# Side-chain changes in a minibinder for CtsR

The target is the transcriptional regulator CtsR from Proteinivoraceae.

Target sequence: MSSLSNQIEKYIKSLLKMSSNNQVVIKRNELAFILSCVPSQINYVLQTRFTPERGFKVESQRGGGGYIRITKITPSAEETMRYLSDMLEKGISYNQCKDLVLRLQDEGIFTKREGKILIEITKAEVLGIPLPLRDRIRAEILKNALTSVIE

Starting minibinder: DKKEIRKILKALAQILIALLDKYDEIEEEIEEGEDEDEEKEEELKKIRKIIKAILRIQMALFEILNAM

Folding the sequences together gives this model.
């Protein structure tokens, strides 16, 4: 039995996959009722697991009775390359990198094997260099990996 | 009636989550075994069809609920 957070995530993702416009609109309290949880658990999952790096956009109104709009976004490889180029100076954290790799894997841009390699070689303990350079090199690695698979 | 639609959505969500968990479990068994198991792959096919049917019902009910 998966955790409640995992169940919420799986449910919303399954609805998005069946949606004709890659979008789900529902009141937060309705979602909480349907999933037998409290609205704060919905908020937590949306904030941590439905991020732009994971390929989602969440729009909400104030209050638990307001509507939530969850959109599956699929940035092009070109848009992702532009994002990584913009991040070369600032860098990306390991979690940001892992989320991007998994999203690109889900979109078929990276194979499962390529994603596994990238996730392992970009770990802080593997790079072995201090911030901020570690995060900048991570961004450079991911940009070059993406360039290599799209030509 | 909103109350009845919400009850149906909740009941189907419980079933859907159980099926999604079962699907993932079988998929992991296939990958770990490295075997081509036709029986397990056929079971995944059946579960996927049920998941899709439940999702279509869920999406239709959400549209009705949102219009109310």
């Amino acid at each position: 039995m998966s955790s409640l957070s995992n169940q919420i995530e799986k449910y919303i993702k399954s609805l998005l996959k069946m949606s004709s416009n890659n979008q789900v609109v529902i009141k937060r309290n309705e979602l909480a009722f349907i999933l037998s949880c409290v609205p704060s658990q919905i908020n937590y999952v949306l904030q941590t697991r439905f991020t732009p790096e994971r390929g989602f956009k969440v729009e909400s109104q104030r209050g638990g009775g307001g509507y939530i709009r969850i959109t599956k976004i699929t940035p092009s490889a070109e848009e992702t390359m532009r994002y990584l180029s913009d991040m070369l100076e600032k860098g990306i954290s390991y979690n940001q990198c892992k989320d991007l790799v998994l999203r690109l894997q889900d979109e078929g841009i990276f194979t499962k094997r390529e994603g596994k390699i990238l996730i392992e070689i970009t770990k802080a303990e593997v790079l072995g260099i201090p911030l901020p350079l570690r995060d900048r090199i991570r961004a450079e690695i991911l940009k070059n990996a993406l360039t290599s698979v799209i030509e | 009636d909103k109350k009845e639609i919400r009850k149906i959505l909740k009941a189907l969500a419980q079933i859907l989550i159980a099926l999604l968990d079962k699907y993932d479990e079988i998929e992991e068994e296939i990958e770990e075994g490295e075997d081509e198991d036709e029986e397990k792959e056929e079971e995944l096919k059946k579960i996927r069809k049920i998941i899709k049917a439940i999702l279509r019902i869920q999406m239709a009910l959400f549209e009705i609920l949102n219009a109310m």

All structures and binding outcomes here are computed predictions, not laboratory measurements.

## Variant 1: K10R

K10R, in the binder's first helix, is predicted to leave binding about the same. Lys10 lies against the target's Phe33 and Ile34. Arginine, also long and positively charged, keeps those contacts and adds a hydrogen bond to the Phe33 backbone. The new bond brings no evident benefit, and the starting design remains the best design so far.

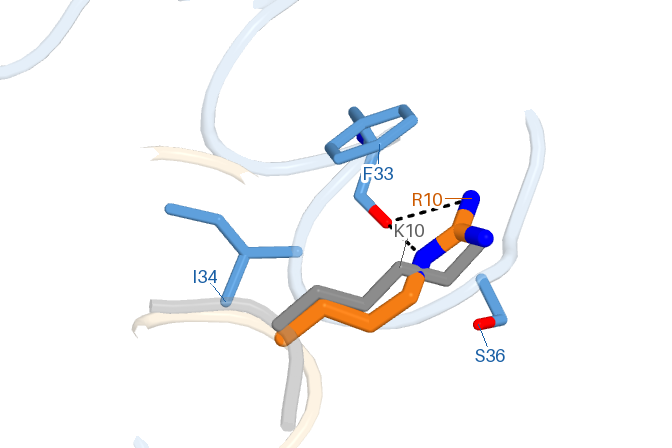
K10R near the target's Phe33, Ile34 and Ser36, with the old side chain gray, the new one orange and target residues blue. These views use one predicted model apiece and draw its polar contacts as dashes; the discussion ignores those that don't recur across predictions.

## Variant 2: L9Y and I17N

Together, L9Y and I17N are predicted to diminish binding severely. In the first helix, Leu9 normally rests on the target's Ile34 and Ile17 on its Gln7. The variant yields no reliable bound structure. Tyrosine may be too bulky, or asparagine may give up needed hydrophobic surface, but their effects cannot be separated. Neither is kept.

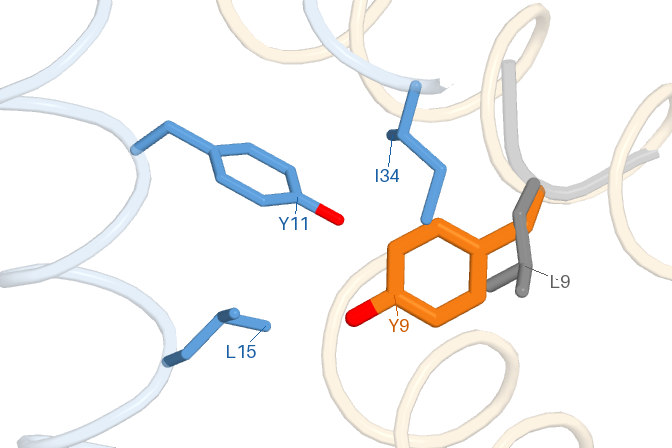
L9Y, overlaid on the earlier design's pose, with the target's Tyr11, Leu15 and Ile34.

## Variant 3: M59L

With M59L in the second helix, the binder is predicted to bind better. Met59 touches the target's Leu15 and Ser19, whereas leucine touches Leu15 and Met18, trading a polar neighbor for a hydrophobic one. The binder's Lys52 and Arg56 also come to rest on Met18, and its Asn66 meets the target's Tyr67.

The shorter, branched leucine probably lets this helix settle more snugly against the target. This variant becomes the best design so far.

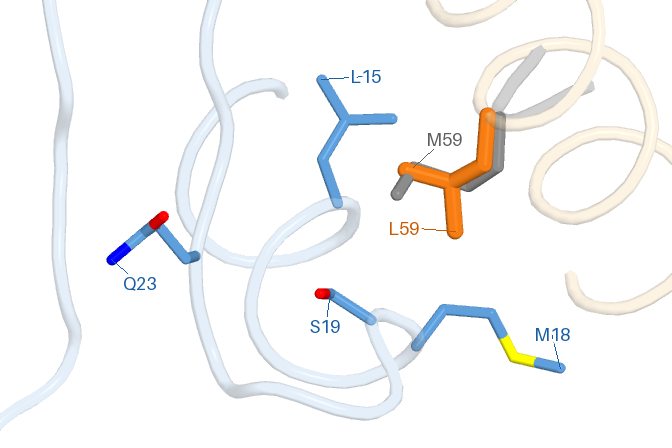
M59L with the target's Leu15, Met18, Ser19 and Gln23.

## Variant 4: K10R

Added to the Leu59 design, K10R makes no appreciable difference to predicted affinity. Arginine preserves lysine's packing on the target's Phe33 and Ile34, and now forms hydrogen bonds to both the Phe33 backbone and Ser36. Such bonds may merely replace ones these groups would make with water. Lys10 stays.

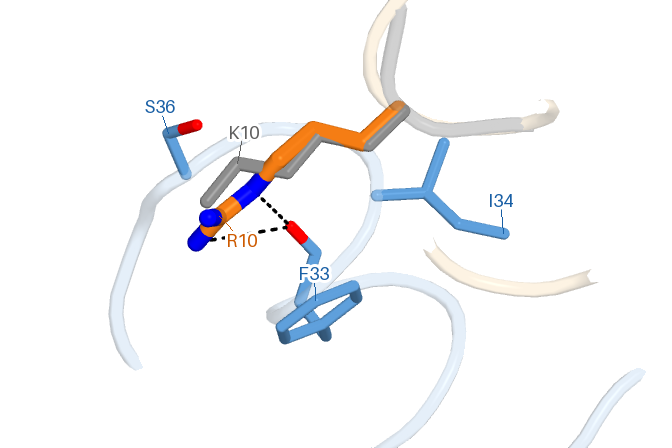
K10R beside the target's Phe33, Ile34 and Ser36.

## Variant 5: A13P

A13P is predicted to destabilize the complex greatly. Ala13 sits within the first helix, against the target's Tyr11, and with proline there no dependable binding pose emerges. Proline lacks the backbone NH that a helix needs for hydrogen bonding, so it probably distorts this closely fitted stretch. Alanine is retained.

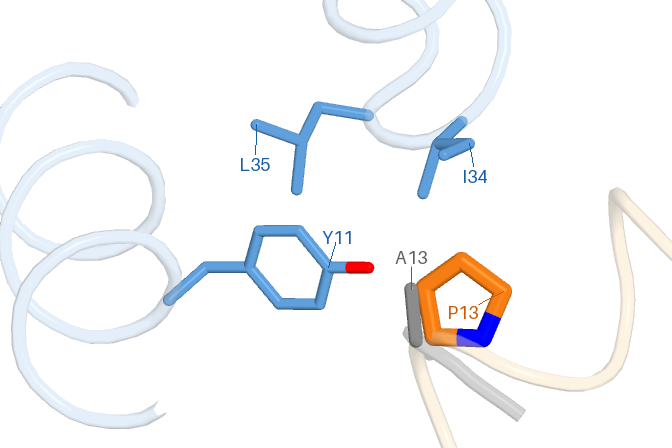
A13P with the target's Tyr11, Ile34 and Leu35.

## Variant 6: E28D and F62I

The variant combining E28D and F62I outperforms the best design so far in silico. Position 28, in the first helix, has no persistent contact with the target as either glutamate or aspartate. In the second helix, Phe62 touches the target's Tyr11, Leu15, Ile26 and Ile34, while isoleucine keeps only Leu15 and Ile26.

A smaller hydrophobic side chain may fit this patch with less strain, although the contacts alone do not explain the gain and neither change is tested separately. Both are carried forward alongside M59L.

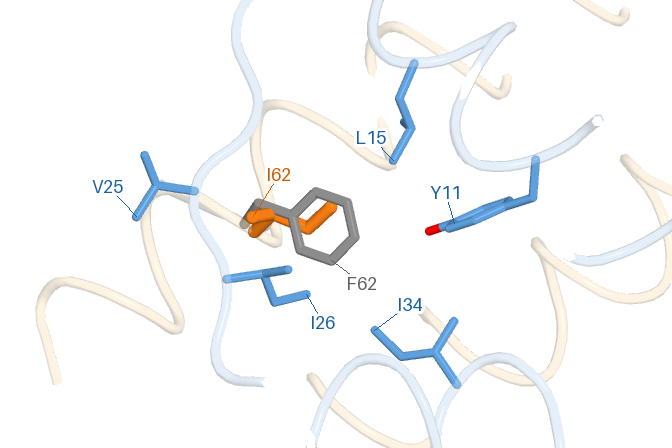
F62I among the target's Tyr11, Leu15, Val25, Ile26 and Ile34.

## Variant 7: I8T and K10R

Pairing I8T with K10R leaves expected affinity essentially unchanged. Neither isoleucine nor threonine at position 8 of the first helix engages the target steadily. Arg10 again keeps lysine's packing and adds hydrogen bonds to the target's Ser36 and Phe33 backbone, to no apparent advantage. Neither change is adopted.

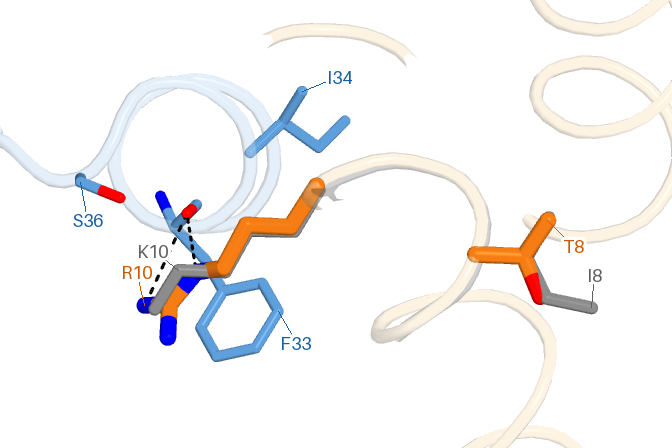
K10R and I8T, shown with the target's Phe33, Ile34 and Ser36.

## Variant 8: K7E

K7E is predicted neither to boost nor to diminish binding. Lys7, in the first helix, only grazes the target's Phe33, while glutamate lies more fully against it. With no charged partner on the target, this position seems indifferent to the reversal of charge. The binder keeps Lys7.

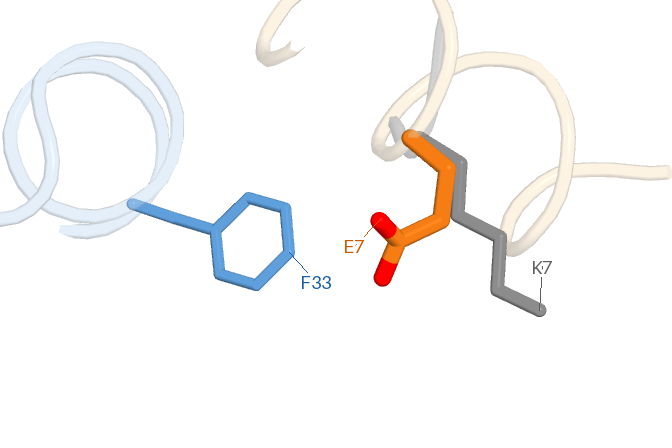
K7E next to the target's Phe33.

## Variant 9: Q14M

With Q14M, the binder is predicted to bind about as well as before. Gln14, in the first helix, just brushes the target's Ser36, and methionine finds no lasting partner. Extra hydrophobic surface is unlikely to help when it has nothing to cover. The change is set aside.

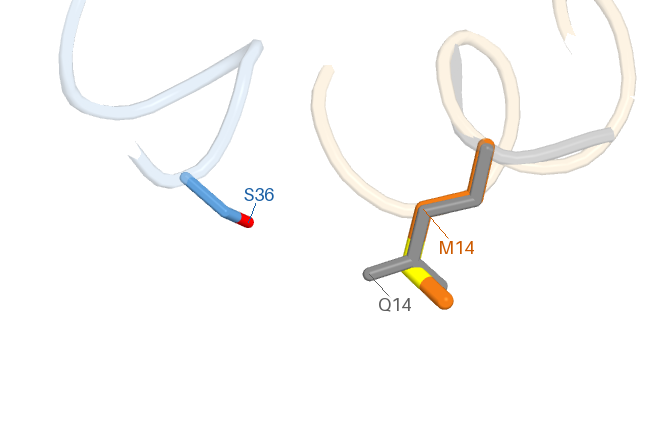
Q14M near the target's Ser36.

## Variant 10: L20I and L65A

L20I and L65A together are expected to reduce affinity sharply. Leu20, in the first helix, lies along the target's Lys10, and Leu65, in the second, rests on its Glu30. Although charged at their tips, these target residues have hydrocarbon stems that a leucine can cover.

The variant cannot be placed on the target with confidence. Isoleucine branches closer to the backbone and may fit poorly, while alanine removes most of a packing side chain. Either could be responsible, and both leucines stay.

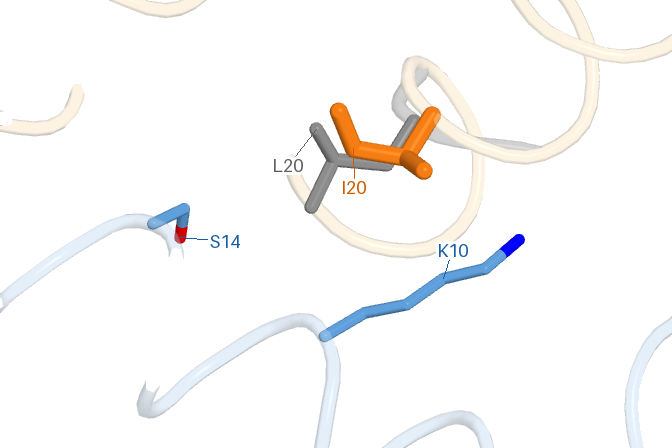
L20I, superimposed on the earlier design's pose, with the target's Lys10 and Ser14.

## Variant 11: L9N and K10Y

The variant carrying L9N and K10Y underperforms badly in silico. The binder's Leu9 and Lys10 normally share the target's Ile34, with Lys10 also covering Phe33, but the altered helix finds no convincing pose. Asparagine brings a polar group to a hydrophobic contact, and tyrosine adds a rigid ring next door.

Like variant 2, this one replaces Leu9, which suggests that the leucine matters, though an accompanying change clouds both cases. Neither change is kept.

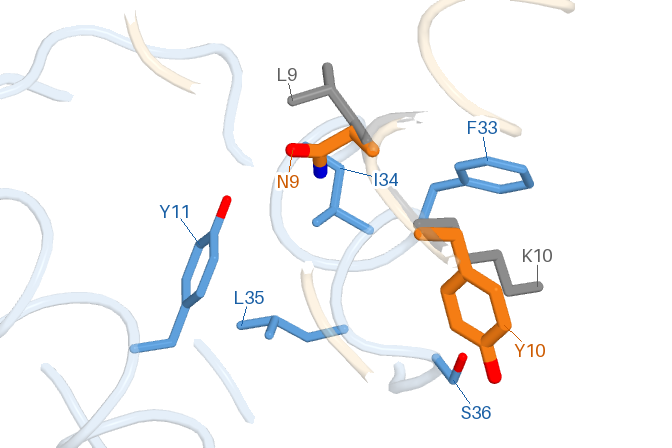
K10Y and L9N, laid onto the earlier design's pose, with the target's Tyr11, Phe33, Ile34, Leu35 and Ser36.

## Variant 12: K7L

Predicted binding holds steady with K7L. Like lysine, leucine makes only glancing contact with the target's Phe33. Positive, negative and hydrophobic side chains all fare alike here, suggesting that position 7 is too peripheral to contribute much. Lys7 remains.

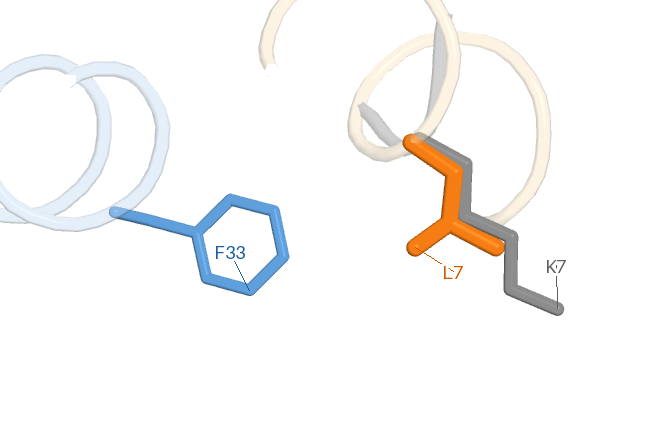
K7L beside the target's Phe33.

## Variant 13: A13W

A13W is predicted to bind far worse. Where alanine touches only the target's Tyr11, tryptophan also reaches Gln7, Ile34 and Leu35. Farther along the first helix, however, Asp21 loses its hydrogen bonds to the target's Ser2.

The large ring probably wedges the helix out of place, so broader contact does not amount to a better fit. Taken with the proline result, this suggests that position 13 needs a small residue that suits a helix. Ala13 stays.

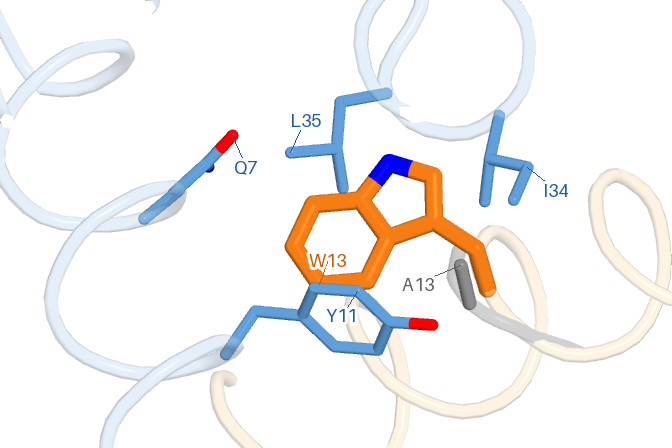
A13W among the target's Gln7, Tyr11, Ile34 and Leu35.

## Variant 14: L20Q

L20Q has little effect on the predicted stability of the complex. Glutamine preserves leucine's packing on the target's Lys10 and adds a hydrogen bond to its Ser14. Meanwhile, the binder's Ala13 loses contact with Tyr11, and its Asp21 lets go of the Ser2 backbone. These gains and losses may cancel. Position 20 appears to accept a polar side chain, but Leu20 is retained.

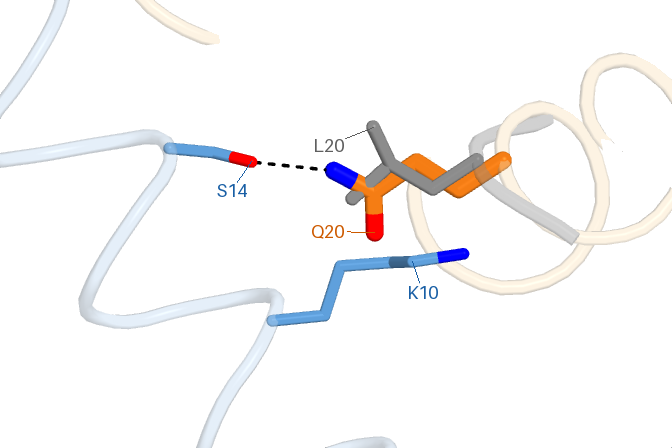
L20Q with the target's Lys10 and Ser14.

## Variant 15: K10R and D21N

K10R combined with D21N performs on a par with the best design so far in silico. Arg10 keeps the packing of the lysine it replaces and again bonds to the target's Ser36 and Phe33 backbone. In the same helix, Asp21 normally forms hydrogen bonds to the target's Ser2 and a salt bridge to its Lys10. Neutral asparagine offers only a hydrogen bond to that lysine. Neither change is carried forward.

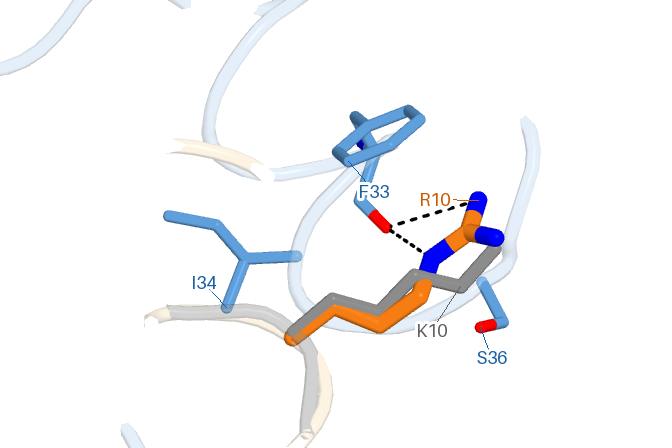
K10R with the target's Phe33, Ile34 and Ser36.

## Variant 16: D21N

On its own, D21N is also expected to leave affinity about level, so arginine was not needed to offset it. The bonds to the target's Ser2 disappear, and the salt bridge to its Lys10 becomes a hydrogen bond. The binder's Asp24 also pairs with that lysine, which may make the charge at position 21 dispensable. Asp21 stays.

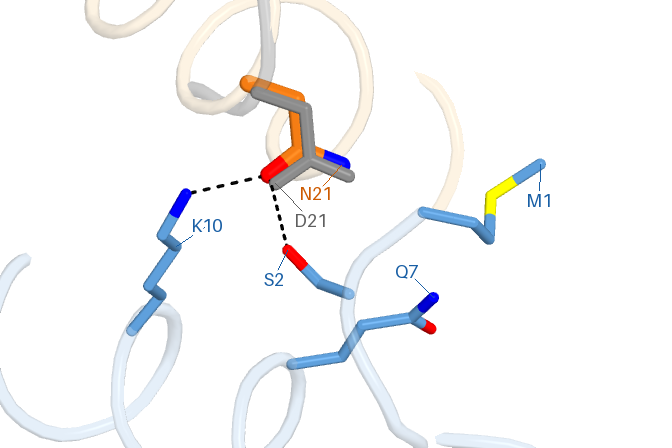
D21N near the target's Met1, Ser2, Gln7 and Lys10.

## Variant 17: R6Y

R6Y is predicted to bind much like the best design so far. Arg6, early in the first helix, lies against the target's Glu30 and Phe33 and forms a salt bridge with Glu30. Tyrosine covers the same residues and substitutes a hydrogen bond, which seems an adequate replacement. The binder's Leu65 loses touch with Glu30, and its Asn66 with Tyr67, at no clear net cost. The change is not adopted.

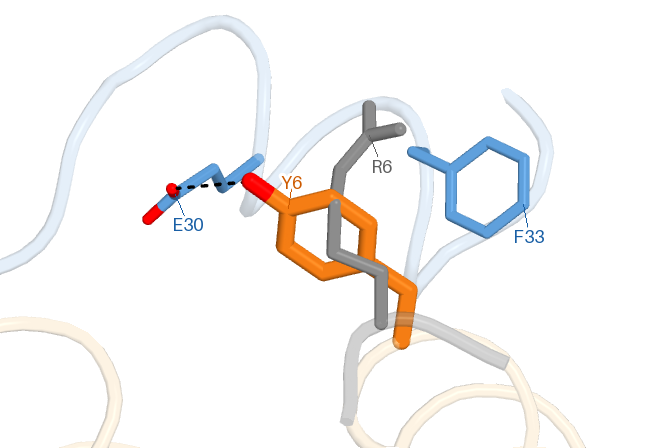
R6Y against the target's Glu30 and Phe33.

## Variant 18: R6Y and K10S

With R6Y and K10S together, predicted binding is again about the same. Tyr6 replaces arginine's salt bridge to the target's Glu30 with a hydrogen bond and still covers Phe33. Ser10 gives up lysine's contact with Phe33, but touches Ile34 and bonds to its backbone.

The Leu65 and Asn66 packing is lost as in variant 17, and Asp21 releases the target's Ser2 backbone. Since R6Y alone fares similarly, position 10 seems not to require a long, positive side chain, at least with Tyr6 present. Neither change is kept.

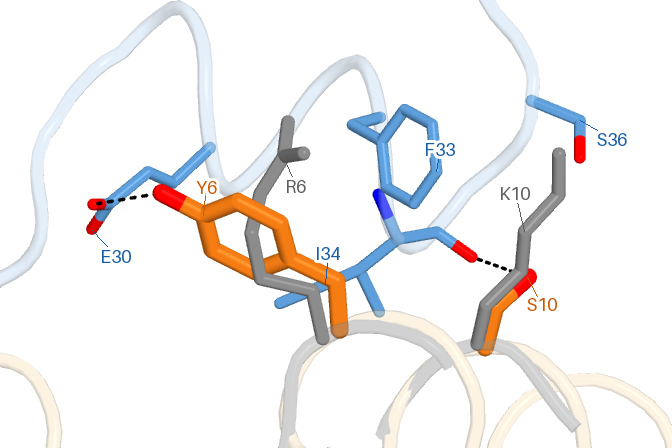
R6Y and K10S with the target's Glu30, Phe33, Ile34 and Ser36.

## The best design and what CtsR favors

The best design overall is variant 6, carrying E28D, M59L and F62I. It is predicted to bind better than the starting design, and its interface is modelled with confidence.

Final sequence: DKKEIRKILKALAQILIALLDKYDEIEDEIEEGEDEDEEKEEELKKIRKIIKAILRIQLALIEILNAM

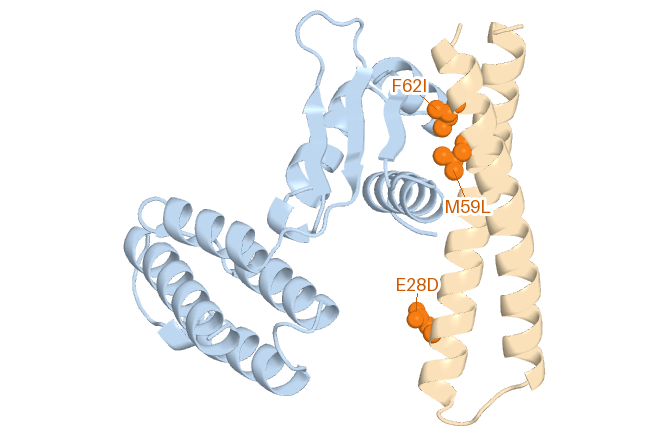
The whole final complex, with the target pale blue, the binder pale orange and side chains that differ from the start as orange spheres.

The predictions favor well-fitted, medium-sized hydrophobic side chains on the binder's second helix. Leu55 and Leu59 cover the target's Leu15 and Met18, and Ile62 meets its Leu15 and Ile26. Leucine at 59 is the only change shown to help by itself, as isoleucine at 62 arrives together with Asp28. Nearby, Gln58 and Asn66 supply hydrogen bonds to the target's Tyr11 and Val25 backbone, though neither is varied.

On the first helix, the predictions favor a small alanine at 13, which joins Leu16 against the target's Tyr11. Leu9 is probably best left on the target's Ile34. The same caution applies to Ile17, and to Leu65 on the second helix, although all of these are altered only in paired changes.

The surrounding positions are more forgiving. Position 6 accepts arginine or tyrosine, both of which cover the target's Phe33 and bond to its Glu30. Position 10 accepts lysine, arginine or, alongside Tyr6, serine. Facing the target's Lys10, position 20 takes leucine or glutamine and position 21 aspartate or asparagine, with Asp24 providing a salt bridge. Extra hydrogen bonds at 10 and 20 bring no predicted gain, nor do the changes at 7, 8 and 14.

Above all, the predictions favor avoiding proline or bulk at position 13, and treating polar or aromatic replacements for Leu9 as risky. Against this target, a close fit appears to matter more than added contact.